Designing a minibinder against a metallo-beta-lactamase-like C-terminal domain-containing protein from Eubacteriales

Target sequence: MGSHLARRIENAWETIRRQPGMTAYEIAGHMAWSIRCRSWEDFPLTQKFFAVGEALAHLDYLEVRGRVTRREKYGKWAYDALTGDSNT

Starting binder, 67 residues: MSRFERRVREAIDVLRRQKVDEAELFEAYASYLSGSGSEEVRRRVEEIKRLPPEERLAAVLRLFLSQ

Predicted structure:
Amino acid sequence: MGSHLARRIENAWETIRRQPGMTAYEIAGHMAWSIRCRSWEDFPLTQKFFAVGEALAHLDYLEVRGRVTRREKYGKWAYDALTGDSNT
Amino acid sequence: MSRFERRVREAIDVLRRQKVDEAELFEAYASYLSGSGSEEVRRRVEEIKRLPPEERLAAVLRLFLSQ
């Protein structure tokens, strides 16, 4: 749980950093494709729902820690990564 | 409402914007569990189908996660 979870959370942050402004659905698709080597379009609905739920949990964690921010776009939340280089 | 149920609702909202119906999502989980689960799991799925509609998805997800 610990190190695997931490790696998935960091993968979520890095995914957002590379392509800012994604919705939770888009982030879930990017994370699922990179991990499972399957087309997101071919995922069963059950697995898509799980991936979205997992992505939302990671986004909540990152937002609470100031690692991402969200803004509303077209009725959806879009996420941007906040870098640590302003931290020092 | 529990923290689990709130997270389930958030995920439903995300998928609804992709035109996924909540009933369709329930049927997908129920079908998966009935096809791949034990006899006890199939019985539990049938019990869940008797719940009020607003409770079914959370219940089937709790069952799925316990597998």

The site is mostly helical. It includes the target's aromatic Tyr25, Phe49 and Phe50, nonpolar Ala24, Leu45, Val52, Gly53 and Leu56, polar Thr46 and Gln47, and charged Lys48, Asp60 and Lys76. All structures and outcomes here are computed predictions, untested by experiment. Each variant is compared with the baseline, the best design so far. The first baseline is the starting binder, which has no reliable placement on the target.

1. Q: With Gln18Glu, is binding to the target tightened or loosened? A: Tightened, according to the prediction. The binder now takes a defined position, with Glu18 in its first helix resting against target Tyr25 and forming a salt bridge with target Lys76. Glutamate is about the size of glutamine, so the added negative charge probably supplies the anchor. The substitution joins the baseline.

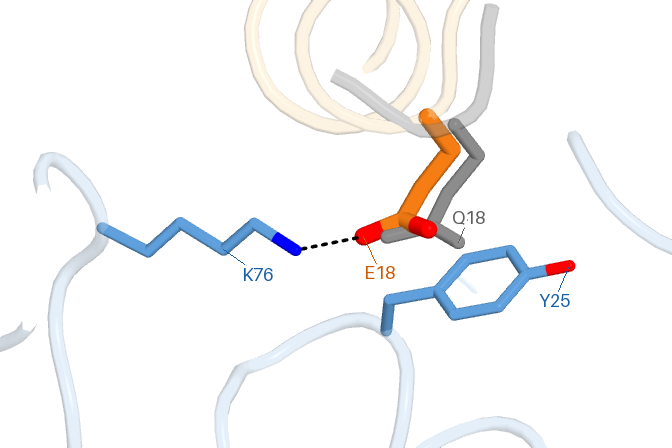
Gln18Glu beside target Tyr25 and Lys76, with the old side chain gray, the new one orange and target residues blue. Throughout, dashed lines are the polar contacts of just the one model drawn; the text counts only contacts that most of the models share.

2. Q: Could Leu15Glu boost the binder's affinity for the target? A: No, predicted binding falls sharply. Leu15, in the binder's first helix, lies against target Tyr25 and Phe49, and with glutamate there the binder loses its defined position. Burying a charge between these aromatic rings is likely costly, since it must shed water to fit. Leucine stays.

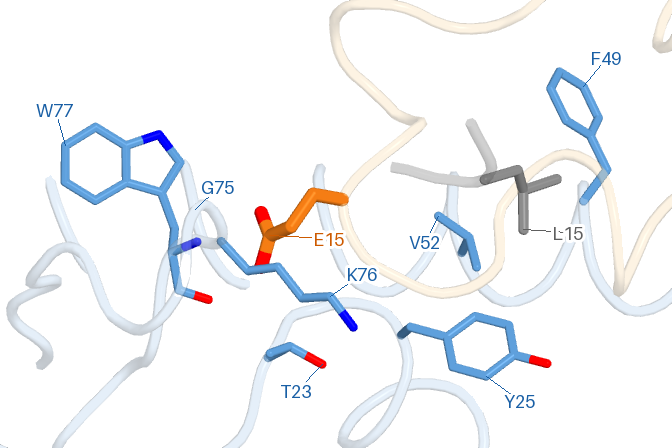
Leu15Glu, overlaid on the earlier design's pose, with target Tyr25, Phe49, Val52 and Lys76.

3. Q: Is Ala28Met deleterious to binding? A: Yes, it is predicted to be highly deleterious. Ala28, in the binder's second helix, meets target Leu45 with just a methyl group. Methionine is also nonpolar, yet gives no dependable complex, which suggests that there is little room for a longer side chain. Alanine is retained.

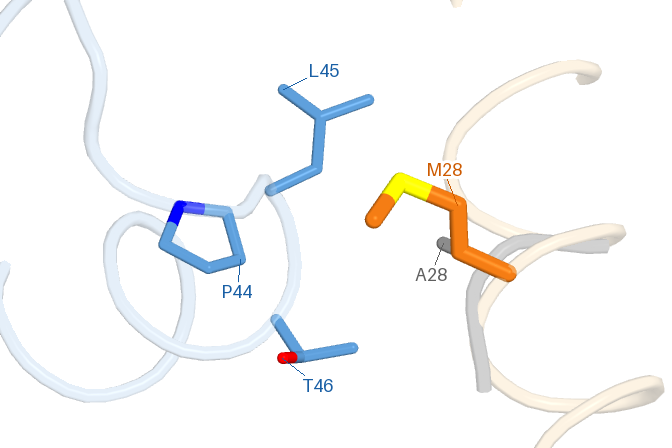
Ala28Met with target Pro44, Leu45 and Thr46.

4. Q: Does Val14Met tighten or loosen binding? A: It loosens modelled binding considerably. Val14, in the binder's first helix, nestles among target Ala24, Tyr25, Val52 and Leu56, whereas the methionine variant cannot be placed reliably. A compact, branched side chain seems to suit this hollow better than a long, flexible one. The baseline keeps valine.

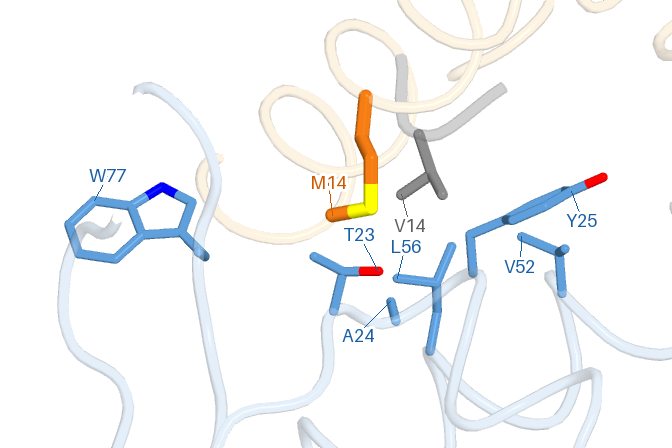
Val14Met with target Ala24, Tyr25, Val52 and Leu56.

5. Q: Could Tyr29Phe boost affinity? A: Yes, it is expected to boost binding. Tyr29, in the binder's second helix, touches target Thr46, Phe49 and Phe50 and hydrogen-bonds to the Thr46 backbone. Phenylalanine keeps only the packing against Thr46 and Phe49, and binder Leu25 loses contact with target Leu45. These losses do not explain the gain, though a ring without a hydroxyl may be easier to bury. Phe29 is carried forward.

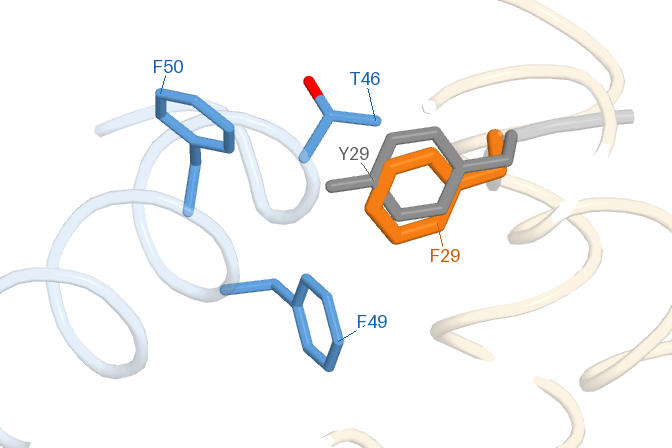
Tyr29Phe with target Thr46, Phe49 and Phe50.

6. Q: Is Glu18Asp deleterious to binding? A: Yes, severely so in the prediction. Binder Glu18 reaches both Tyr25 and Lys76 of the target, while aspartate leaves the binder without a settled position. The charge is the same but the side chain is one carbon shorter, so reach appears to matter as well as charge. Glutamate stays.

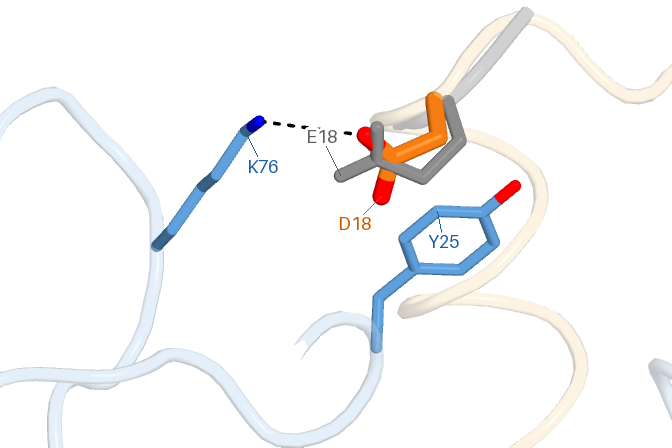
Glu18Asp with target Tyr25 and Lys76.

7. Q: With Glu24Arg, Leu25Met, Phe29Tyr and Leu61Val together, is binding tightened or loosened? A: Greatly loosened, as modelled. In the binder's second helix, residue 24 still grazes target Leu45, Met25 adds Leu45 to its contact with target Phe49, and Tyr29 keeps target Thr46 and Phe49. Val61, in the fourth helix, also stays on Phe49. Binder Glu18 gains packing against target Lys76, while binder Ala28 loses Leu45. Restoring the less favored tyrosine may contribute, but these small shifts do not explain so large a drop. None of the four is kept.

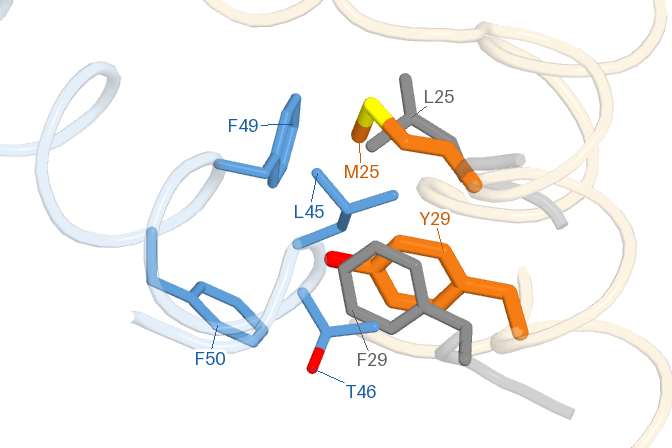
Phe29Tyr and Leu25Met with target Leu45, Thr46, Phe49 and Phe50.

8. Q: Could Glu10Lys boost affinity? A: No, predicted binding stays about level. Glu10, in the binder's first helix, sits near the similarly charged target Asp60. Lysine removes that pairing but forms no salt bridge and only brushes target Leu56. The repulsion may be weak to begin with, perhaps screened by water. Glu10 remains.

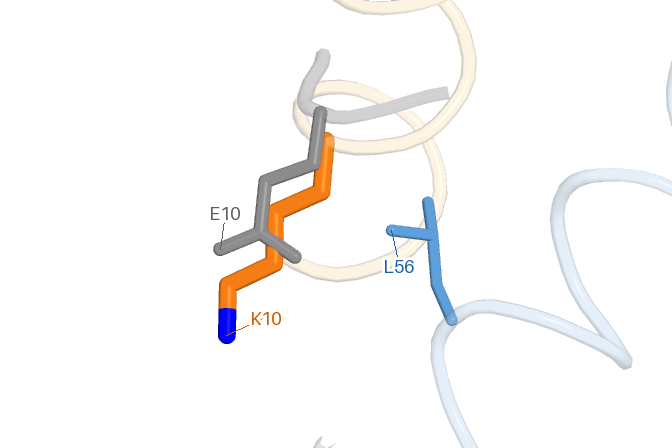
Glu10Lys with target Leu56.

9. Q: Is Ala11Ile deleterious to binding? A: No; it is predicted to be advantageous. Ala11, in the binder's first helix, contacts only target Phe49, while isoleucine also reaches target Val52 and Gly53. Glycine has no side chain, so it plausibly leaves a dip that a larger nonpolar group can cover. Ile11 enters the baseline.

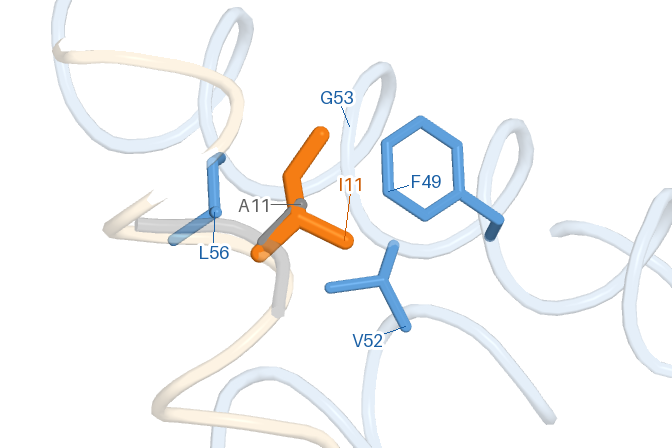
Ala11Ile with target Phe49, Val52, Gly53 and Leu56.

10. Q: With Glu54Leu, is binding tightened or loosened? A: Seemingly neither, going by the prediction. Position 54, in the binder's fourth helix, makes no consistent contact with the target as either residue, so the added nonpolar surface presumably has nothing to engage. The baseline is unchanged.

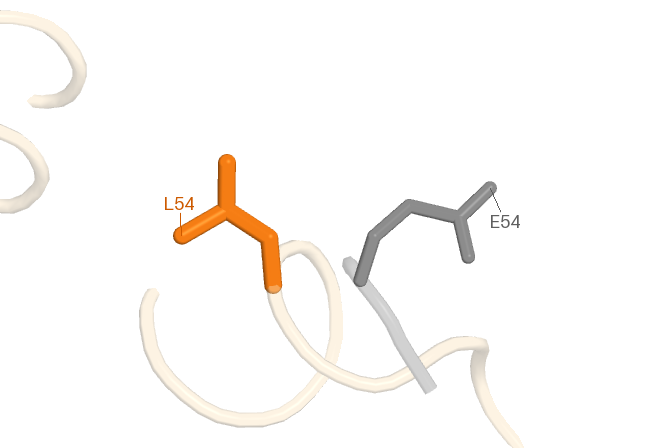
Glu54Leu, with no target residue near enough to be drawn.

11. Q: Could Leu61Val alone boost affinity? A: No, computed binding is about the same. Binder Leu61 rests on target Phe49, and valine touches both Phe49 and Phe50 without a clear benefit. Either aliphatic residue seems adequate, so this substitution by itself is unlikely to account for the drop in variant 7. The baseline keeps leucine.

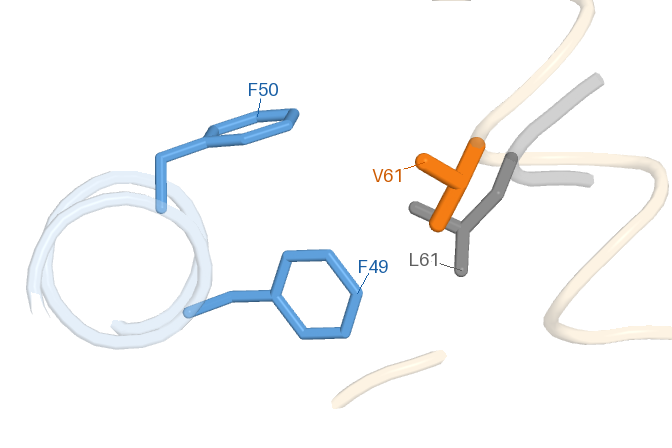
Leu61Val with target Phe49 and Phe50.

12. Q: Is Ile11Val deleterious to binding? A: No, it is predicted to be roughly neutral. One carbon smaller, valine keeps target Phe49 and Val52 but gives up Gly53. This suggests that isoleucine's advantage over alanine comes more from reaching Val52 than from covering Gly53. Isoleucine stays.

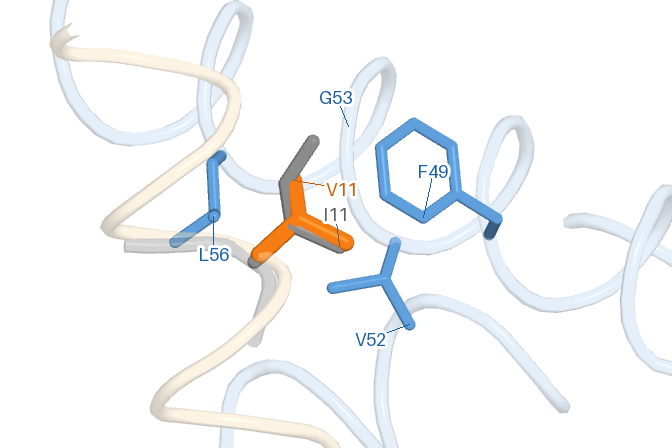
Ile11Val with target Phe49, Val52, Gly53 and Leu56.

13. Q: Do Glu18Leu, Glu24Asp, Leu25Val and Phe29Val together tighten or loosen binding? A: They loosen predicted binding greatly, and no reliable complex emerges. Leucine cannot replace binder Glu18's salt bridge to target Lys76. The other three shorten second-helix side chains: Glu24 skims target Leu45, Leu25 meets target Phe49, and Phe29 in this baseline covers target Thr46, Phe49 and Phe50. Lost charge and lost packing may both matter, but their shares cannot be separated. All four are discarded.

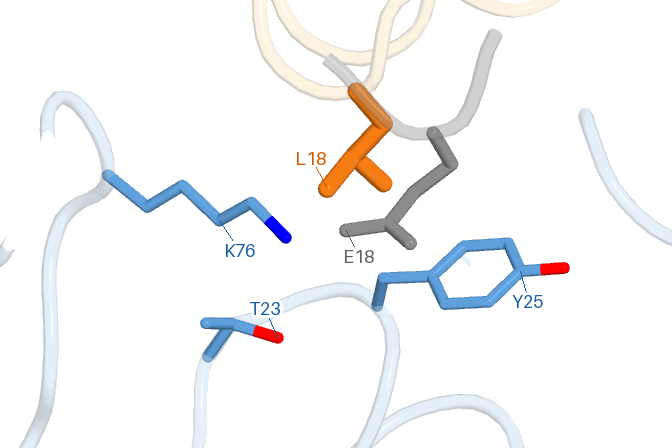
Glu18Leu, overlaid on the earlier design's pose, with target Thr23, Tyr25 and Lys76.

14. Q: Could Leu15Met, Glu18Ile, Val20Phe and Glu24Val together boost affinity? A: No, they are expected to reduce it steeply, and the binder's placement becomes uncertain. In the baseline, Leu15 lies against target Tyr25 and Phe49, Glu18 pairs with target Lys76, and the loop residue Val20 meets target Leu45, which Glu24 only grazes. Losing the salt bridge again is a plausible cause, although no substitution is isolated here. The baseline stands.

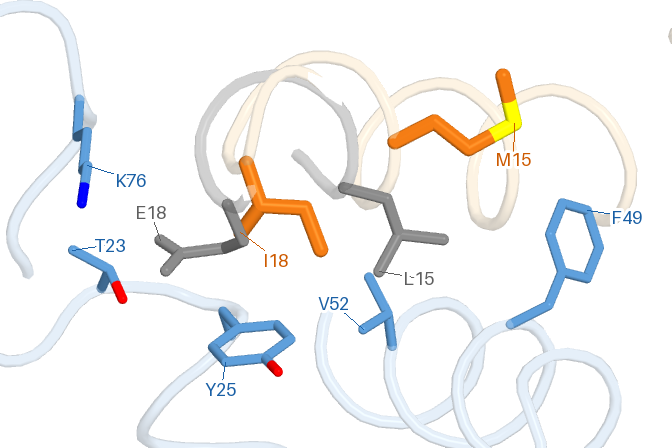
Glu18Ile and Leu15Met, overlaid on the earlier design's pose, with target Tyr25, Phe49, Val52 and Lys76.

15. Q: Is Ala28Tyr deleterious to binding? A: Yes, the computed loss is large. Binder Ala28 now touches target Leu45 and Thr46 only lightly. Tyrosine packs against Leu45, and binder Leu25 gains that contact too, so the contacts alone do not explain the loss. Taken with Ala28Met, the result suggests that bulk here keeps the second helix from seating well. Alanine stays.

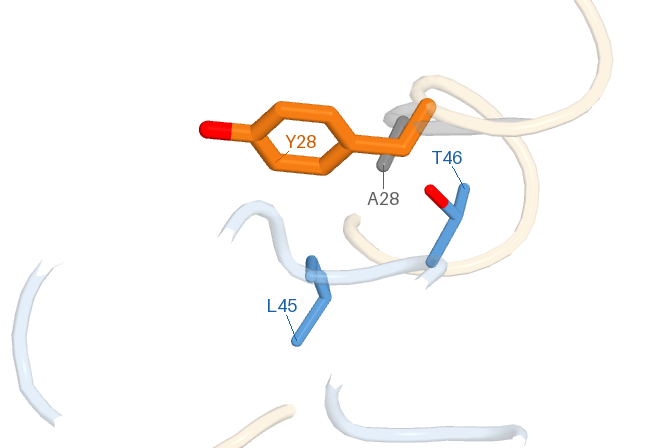
Ala28Tyr with target Leu45 and Thr46.

16. Q: With Leu15Phe, Arg17Gly, Leu61Val and Phe64Tyr together, is binding tightened or loosened? A: Tightened, the prediction indicates. Binder Phe15 keeps leucine's contacts with target Tyr25 and Phe49 and adds Leu45, Lys48 and Val52. Binder Arg17 hydrogen-bonds to the backbone of target Gly75 and leans on Lys76, whereas Gly17 hydrogen-bonds to Lys76 through its own backbone. In the binder's fourth helix, Val61 adds target Phe50, and Tyr64 keeps Phe50 while gaining a hydrogen bond to target Gln47. Binder Arg7 also gains one to the backbone of target Gly53. Broader packing and new hydrogen bonds may both help; only Leu61Val has been tried alone, with little effect. All four are carried forward.

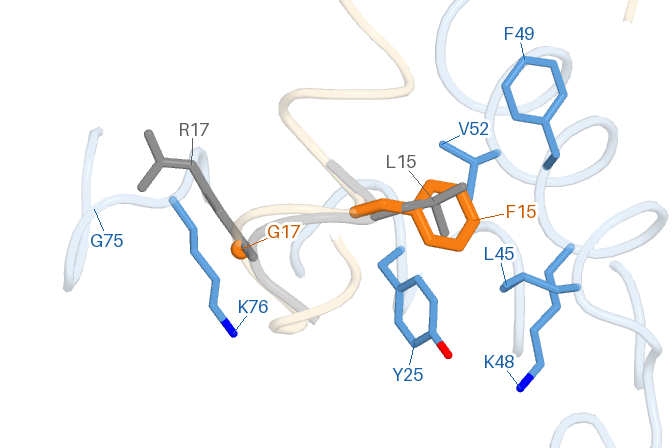
Leu15Phe and Arg17Gly with target Tyr25, Leu45, Lys48, Phe49, Val52, Gly75 and Lys76.

17. Q: Could Leu65Ile boost affinity? A: No, modelled binding holds about level. At this position in the binder's fourth helix, both isomers lie against target Phe50, which appears indifferent to where the side chain branches. Leucine is retained.

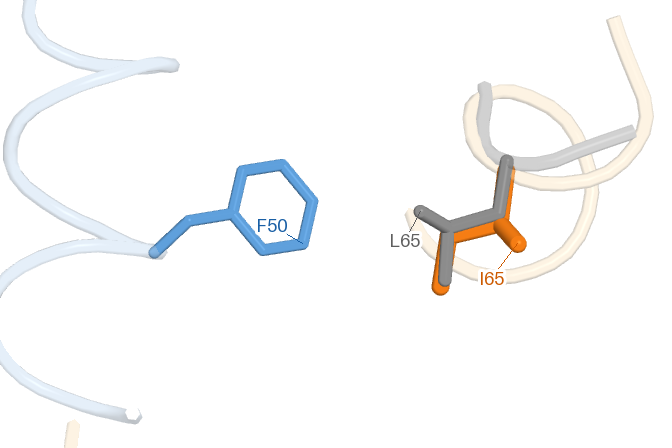
Leu65Ile with target Phe50.

18. Q: Is Phe15Gln deleterious to binding? A: Yes, it is predicted to be very deleterious. Binder Phe15 contacts target Tyr25, Leu45, Lys48, Phe49 and Val52, and glutamine leaves no trustworthy arrangement of the two proteins. Together with Leu15Glu, this suggests that the pocket disfavors polar side chains whether or not they are charged. Phenylalanine stays.

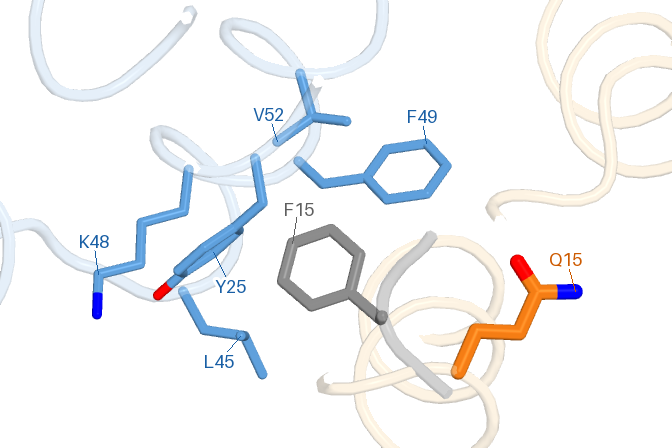
Phe15Gln with target Tyr25, Leu45, Lys48, Phe49 and Val52.

The best design overall is variant 16, which carries Ala11Ile, Leu15Phe, Arg17Gly, Gln18Glu, Tyr29Phe, Leu61Val and Phe64Tyr. It is predicted to bind far better than the starting binder, with a confidently modelled interface.

Final sequence: MSRFERRVREIIDVFRGEKVDEAELFEAFASYLSGSGSEEVRRRVEEIKRLPPEERLAAVVRLYLSQ

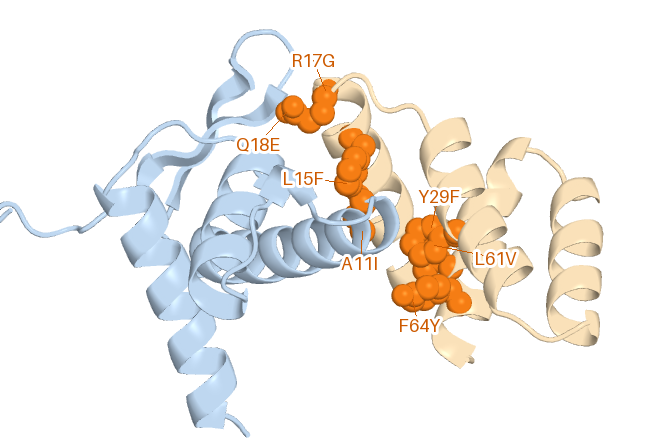
The whole final complex, with the target pale blue, the binder pale orange and side chains that differ from the start as orange spheres.

The predictions favor a binder that surrounds target Phe49 and its neighbors with nonpolar side chains. On the binder's first helix, that means isoleucine or valine at 11, compact valine at 14 and a large hydrophobic residue at 15, phenylalanine in the best design. On the second helix, they favor small alanine at 28 and phenylalanine over tyrosine at 29, with binder Val20 and Leu25 helping to cover target Leu45. The fourth helix meets target Phe49 and Phe50 and accepts leucine or valine at 61 and leucine or isoleucine at 65.

The best-supported polar feature is binder Glu18, with both the charge and the length to pair with target Lys76. The final model also links binder Arg7 to target Asp60 and Gly53, binder Gly17 to target Lys76, and binder Tyr64 to target Gln47, though their separate contributions are unknown. In the binder, the predictions argue against polar residues at 15, methionine at 14, bulk at 28, and a shorter or uncharged side chain at 18.